Client: The site I'm interested in features an aspartate on a helix of the target, a DUF6894 domain-containing protein from Sphingomonas. The binder is a nanobody.

Target sequence: MARYFFHLNQCGSVTADLEGLDLPDLSAGRETAITAARDVMCGELLNGALCLGCHIDIADAKGHVLLTVRFIDAVHVTGL

Starting nanobody: EVQLVESGGGVVQPGGSLRLSCAASGSIRGILLLAWYRQAPGKQRELVALITSGGIAASADSVKGRFTISRVNAKDTVYLQMNSLRPEDTALYYCYMRRYSASGLLAYWGQGTLVTVSS

Modelled complex:
């Protein structure tokens, strides 16, 4: 168990996770960030937008970024 | 505006079971996690169980093995199955959500549903 922080970056605008979330490992953190990114993208699509250049940074309690989950890596885009 | 509505609270004897439900208003997006908290008289509000947007679930040690959180993927509905209830489980149970919004990663609370465990 470790505490992970899920910071959303939308074109340089950061929505900071100040509380964090205890998870078993970073792999669980990655799954959490992927599905949170997809859920954010669902909301963007309802407003007619989609930012594939956005990301979620998974950080530790000291603020070190352990993993970055890009929105483009959370989905599979076809038909372009 | 997010609204969380709990149901399923009531009076139950020790060893009994209850299932709490929480429904979110509309189609809510940007959800990081959903959870249940409780507050007993004279105590601070405490986390009971949480579930992440990806389905990873965790519970407090005091309820581990007795309470199970779950989520219906097609709706923003979260459940708390409470088994082997004890008098110390008597509390007001709150539904909780954390989600990304333009003004931050925000917490949302329901009004609570009362659970009383007594003979």
């Amino acid at each position: 168990m470790a505490r992970y922080f899920f910071h959303l970056n939308q074109c340089g605008s950061v929505t900071a996770d100040l509380e964090g979330l205890d998870l078993p490992d970073l792999s669980a953190g990655r799954e959490t960030a992927i599905t949170a990114a997809r859920d954010v993208m669902c909301g963007e699509l309802l407003n007619g937008a989609l930012c594939l250049g956005c990301h979620i940074d998974i950080a530790d309690a000291k603020g070190h970024v352990l993993l970055t989950v890009r929105f483009i890596d959370a989905v599979h885009v076809t038909g372009l | 505006e997010v609204q969380l509505v709990e149901s399923g609270g009531g009076v139950v004897q020790p060893g009994g079971s209850l299932r709490l439900s929480c429904a979110a208003s509309g189609s809510i997006r940007g959800i990081l996690l959903l959870a249940w908290y409780r507050q007993a008289p004279g105590k601070q509000r405490e986390l009971v169980a949480l579930i992440t947007s990806g389905g990873i679930a965790a519970s407090a040690d005091s309820v581990k093995g007795r309470f199970t959180i779950s989520r219906v993927n097609a709706k923003d509905t979260v459940y708390l199955q409470m088994n082997s209830l004890r008098p110390e489980d008597t509390a007001l149970y709150y539904c909780y959500m954390r989600r990304y919004s333009a003004s931050g990663l925000l917490a949302y609370w329901g009004q609570g549903t009362l659970v009383t465990v007594s003979s």

How do they meet?

Consultant: All structures and binding outcomes here come from computation, not measurement. With sequential numbering along each chain, the aspartate is D39. It forms a salt bridge with binder R29 and hydrogen bonds with the backbone of binder G30 and I31, all in CDR1. CDR2 lies along the same helix, while CDR3 reaches target strands and an acidic loop.

Client: The first step changes the binder's S to Q at position 53 and G to L at position 104. S53 hydrogen bonds to target T35 and the A36 backbone, and G104 grazes target T15. What happens?

Consultant: Predicted binding is weaker, with no reliable pose. Either larger side chain may crowd the interface. The starting design remains the parent sequence, the best so far.

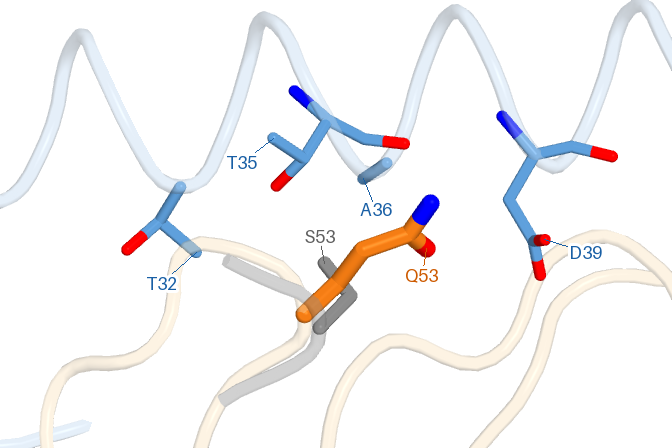
S to Q at position 53 on the parent's pose near target T35 and A36, with the old side chain gray, the new orange and target residues blue. Each close-up shows one of several predicted models, with close polar atoms joined by dashes; the text follows the consensus of the predictions, so the two can differ.

Client: What about G to N at position 54 and I to T at position 56? G54's backbone bonds to target T35, and I56 rests against target A28.

Consultant: The pair is predicted to be very damaging, and its placement is uncertain. The CDR2 turn may need glycine's flexibility, or threonine may cover the helix less well.

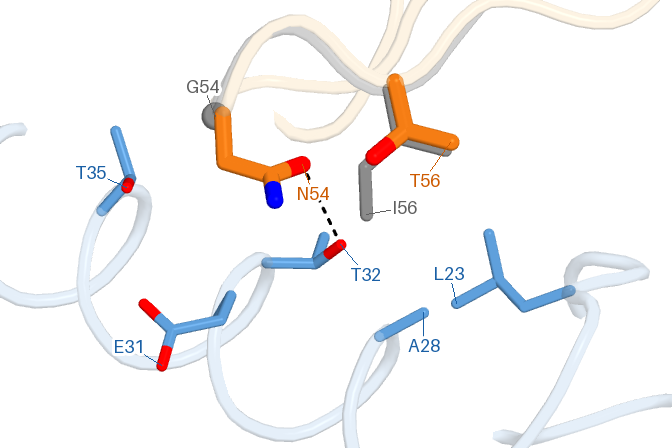
G to N at position 54 and I to T at position 56, near target A28 and T35.

Client: Next come G to K at position 54 and R to K at position 98. In CDR3, R98 forms salt bridges with target D17 and E19 and bonds to the G20 backbone.

Consultant: The modelled interaction gets much weaker, leaving no trustworthy pose. Lysine keeps arginine's charge but offers fewer hydrogen bonds, though position 54 could also be responsible.

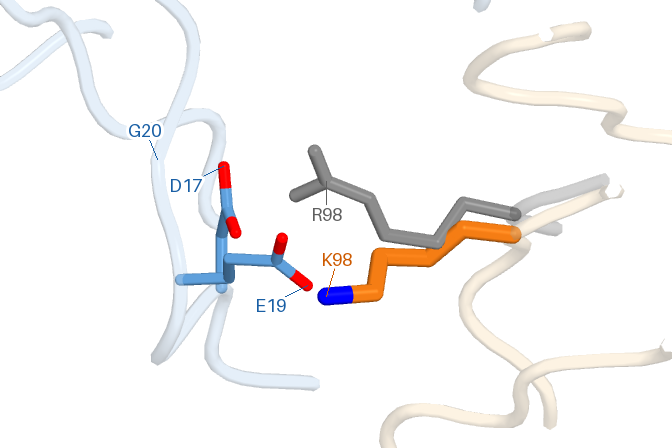
R to K at position 98 on the parent's pose, near target D17, E19 and G20.

Client: And A to N at position 58, a CDR2 residue with no steady target contact?

Consultant: That is predicted to be advantageous and enters the parent sequence. N58 brushes target M1 and D22, while binder L32 replaces L50 against target L21. The longer polar side chain may extend the interface's edge.

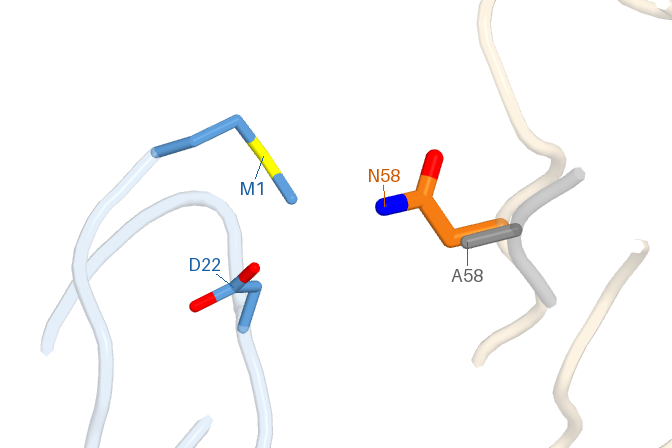
A to N at position 58, near target M1 and D22.

Client: Now take G to D at position 30, Y to N at position 100 and L to V at position 105. G30 bonds to target D39, and L105 lies against target D17. Y100 bonds to the target's F6 backbone and contacts L8, T15 and V40.

Consultant: Predicted binding is far weaker, without a dependable pose. An aspartate could repel D39, and the smaller CDR3 residues could leave gaps, but these effects cannot be separated.

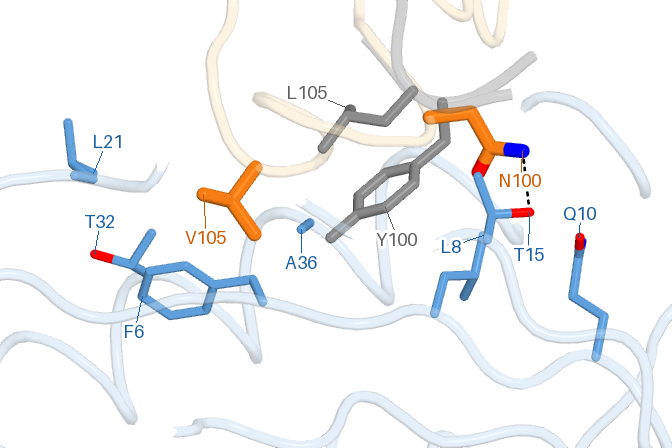
Y to N at position 100 and L to V at position 105, near target F6, L8 and T15.

Client: How about L to D at position 33, L to M at position 34 and S to T at position 101? Only L33 has a steady contact, with target L21.

Consultant: The modelled interaction gets much stronger, and all three join the parent sequence. D33 still meets L21, M34 has no steady contact, and T101 grazes target T15. Binder L50 regains L21, while R98 loses its salt bridge to target E19. These contacts do not explain the gain, and no single substitution can be credited.

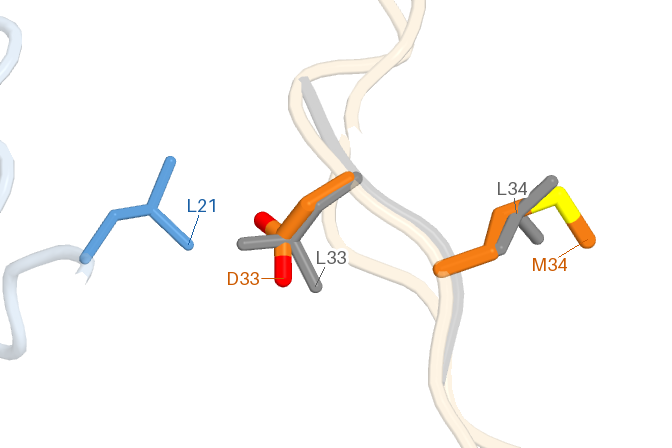
L to D at position 33 and L to M at position 34, near target L21.

Client: What of R to H at position 98? The arginine now pairs with target D17, leans on E19 and bonds to the G20 backbone.

Consultant: It is predicted to be very harmful, and no convincing pose emerges. Shorter and mostly uncharged, histidine probably cannot engage the acidic loop as arginine does.

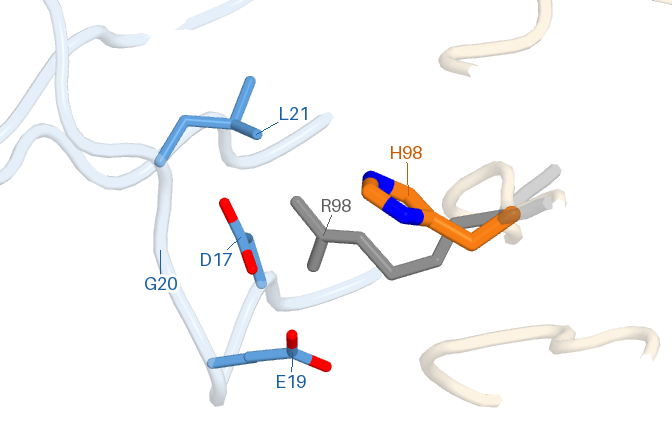
R to H at position 98 on the parent's pose, near target D17, E19 and G20.

Client: Suppose we change S to L at position 53, giving up the bonds to target T35 and A36, and G to I at position 104, beside target T15?

Consultant: Predicted binding is much weaker, and the pose is unresolved. As in the first step, added bulk may be the trouble, at either position or both.

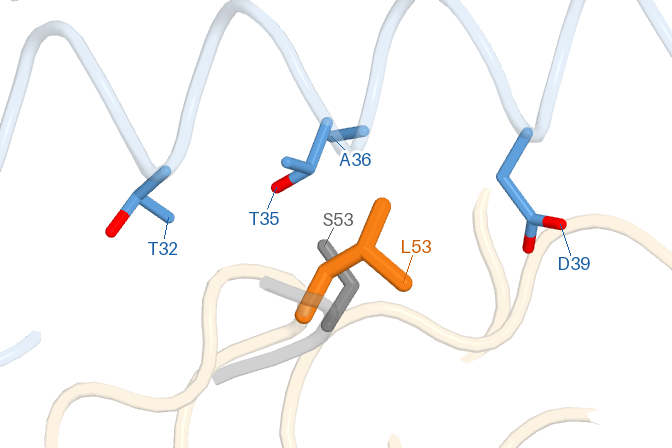
S to L at position 53 on the parent's pose, near target T35 and A36.

Client: Then I to L at position 31, L to F at position 32 and I to L at position 56? These touch target D39, F6 and L21, and A28, respectively.

Consultant: Together they are predicted to be very damaging. The pose shifts: L31 only skims D39, F32 has no steady contact, and L56 meets target P24. Binder G30 also loses its bond to D39. Despite new contacts elsewhere, the altered shapes seem to unseat CDR1.

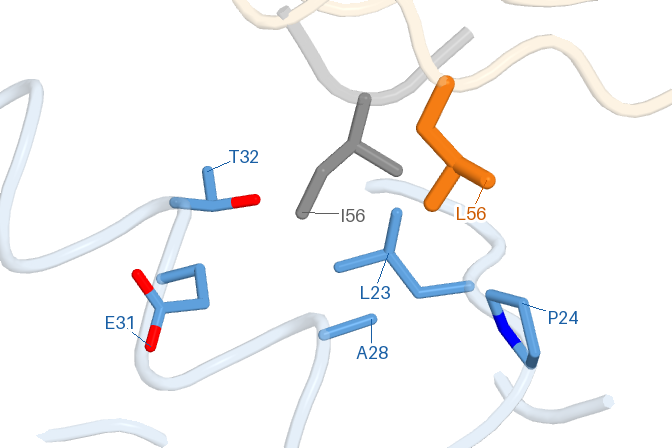
I to L at position 56, near target P24 and A28.

Client: What does G to P at position 30 do to that backbone bond with target D39?

Consultant: The modelled interaction gets weaker. P30 presses against target D39 and V40, but proline has no backbone NH to donate, which probably explains the cost. Binder R29 also loses target G43, and S53 its bond to target A36.

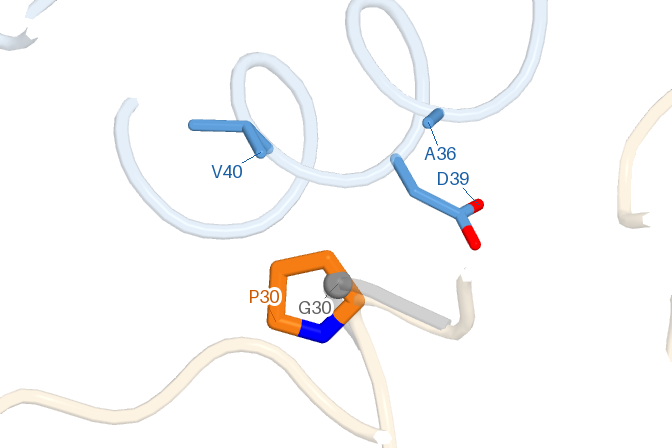
G to P at position 30, near target D39 and V40.

Client: And I to D at position 56, against target A28, with L to P at position 105, against target D17?

Consultant: This step is predicted to be very harmful, with no credible placement. Aspartate may be unwelcome near the target's acidic E31, or proline may distort CDR3.

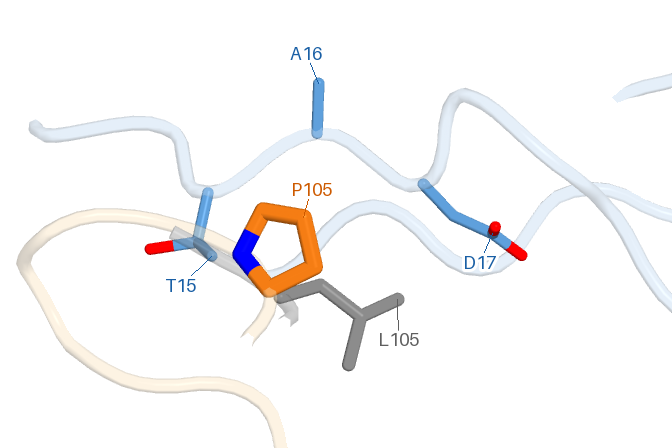
L to P at position 105 on the parent's pose, near target T15, A16 and D17.

Client: What about I to L at position 56 alone, at the same A28 contact?

Consultant: It is predicted to be tolerated, with essentially no change, so the parent sequence keeps isoleucine. L56 lightly touches target L23 and A28, suggesting that a similar hydrophobic residue suffices. The earlier triple's loss therefore probably involves its CDR1 substitutions.

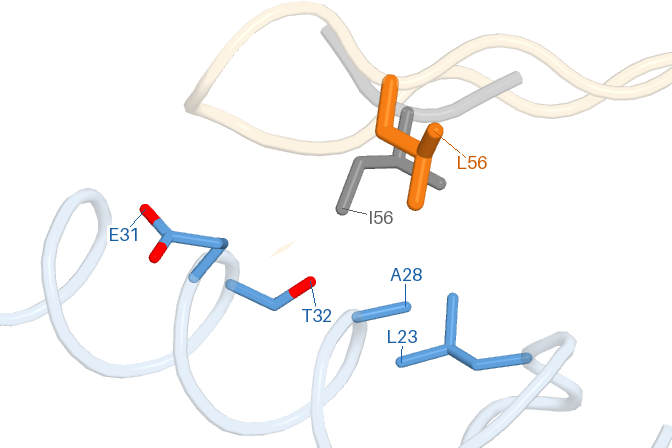
I to L at position 56, near target L23 and A28.

Client: Now combine I to L at position 56 with L to V at position 105, the residues against target A28 and D17.

Consultant: Predicted binding is far weaker. The nanobody adopts a different pose, with L56 lacking steady contact and V105 meeting target D39 and V40. Since L56 alone is tolerated, valine is the likely cause, perhaps being too short to hold CDR3 in place.

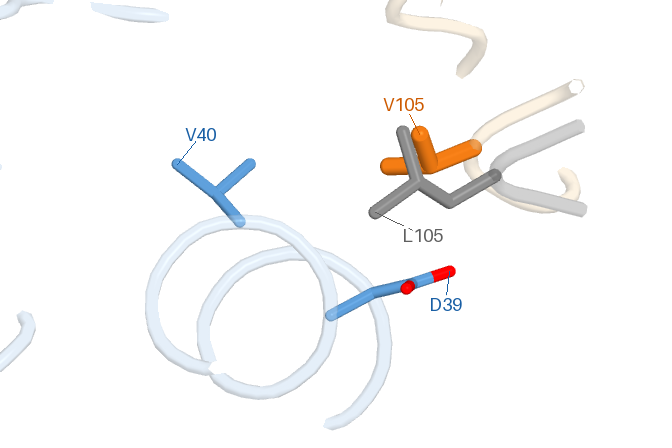
L to V at position 105, with the old binder laid onto the new pose near target D39 and V40.

Client: How does R to K at position 98 fare by itself, facing target D17, E19 and G20?

Consultant: It is predicted to be severely damaging, and the pose is again uncertain. Positive charge alone seems insufficient. With histidine also faring badly, arginine's reach and broad hydrogen-bonding tip probably matter.

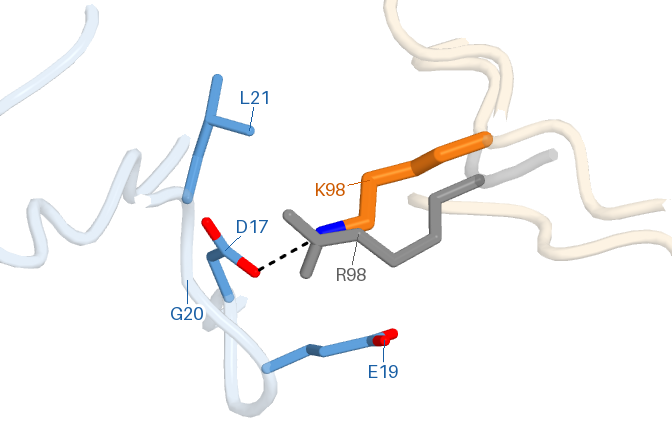
R to K at position 98, near target D17, E19 and G20.

Client: Consider S to A at position 53 and A to T at position 57. The serine bonds to target T35 and A36, while A57 has no steady contact.

Consultant: The pair is predicted to be helpful and becomes part of the parent sequence. A53 nestles against T35 and A36, and T57 stays clear of the target. A small methyl group may suit this helix face, though the threonine could contribute indirectly.

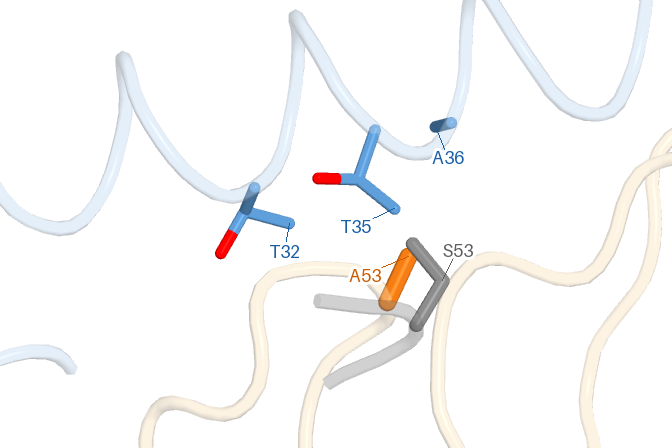
S to A at position 53, near target T32, T35 and A36.

Client: And L to I at position 32, which touches target F6 and L21, with A to S at position 53, against target T35 and A36?

Consultant: The modelled interaction gets weaker. I32 keeps F6 but trades L21 for target T32. S53 restores its hydrogen bonds, and binder G54 regains one to T35, so more hydrogen bonds need not mean a better design. The lost L21 contact, the serine or both may be responsible.

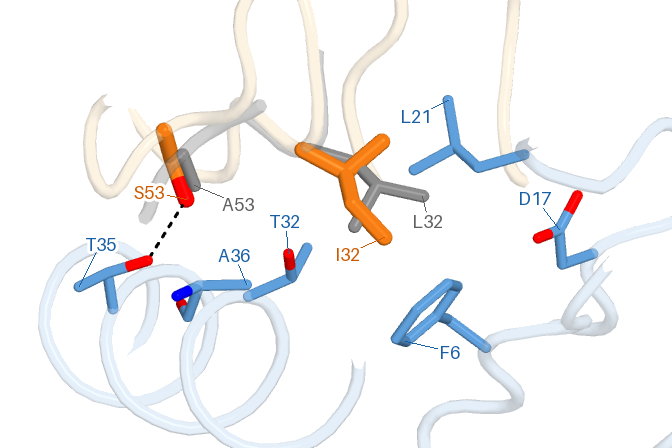
L to I at position 32 and A to S at position 53, near target F6, L21, T35 and A36.

Client: Which design comes out best?

Consultant: The one carrying D33, M34, A53, T57, N58 and T101. Its predicted binding is far stronger than the starting design's, with a confidently modelled interface.

Final nanobody: EVQLVESGGGVVQPGGSLRLSCAASGSIRGILDMAWYRQAPGKQRELVALITAGGITNSADSVKGRFTISRVNAKDTVYLQMNSLRPEDTALYYCYMRRYTASGLLAYWGQGTLVTVSS

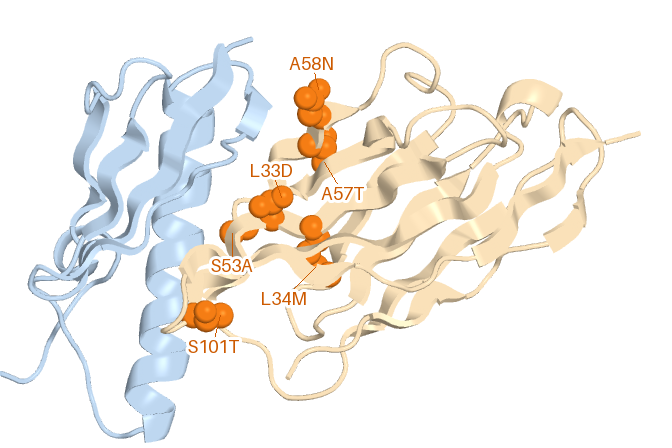
The final complex, with the target pale blue, the binder pale orange and side chains that differ from the start as orange spheres.

Client: So what does this target want?

Consultant: The predictions favor binder R29 and the backbone of G30 and I31 around target D39, and arginine at position 98 against target D17 and E19. They favor leucine at 105, a hydrophobic residue at 56 by target A28, and asparagine at 58 by target M1 and D22. From combined substitutions, they more tentatively favor a small residue at 53, leucine at 32 and tyrosine at 100 against the target's F6 region, and keeping D33, M34 and T101 together. They argue against proline at 30, lysine or histidine at 98, valine at 105, and adding bulk at 53 and 104 together.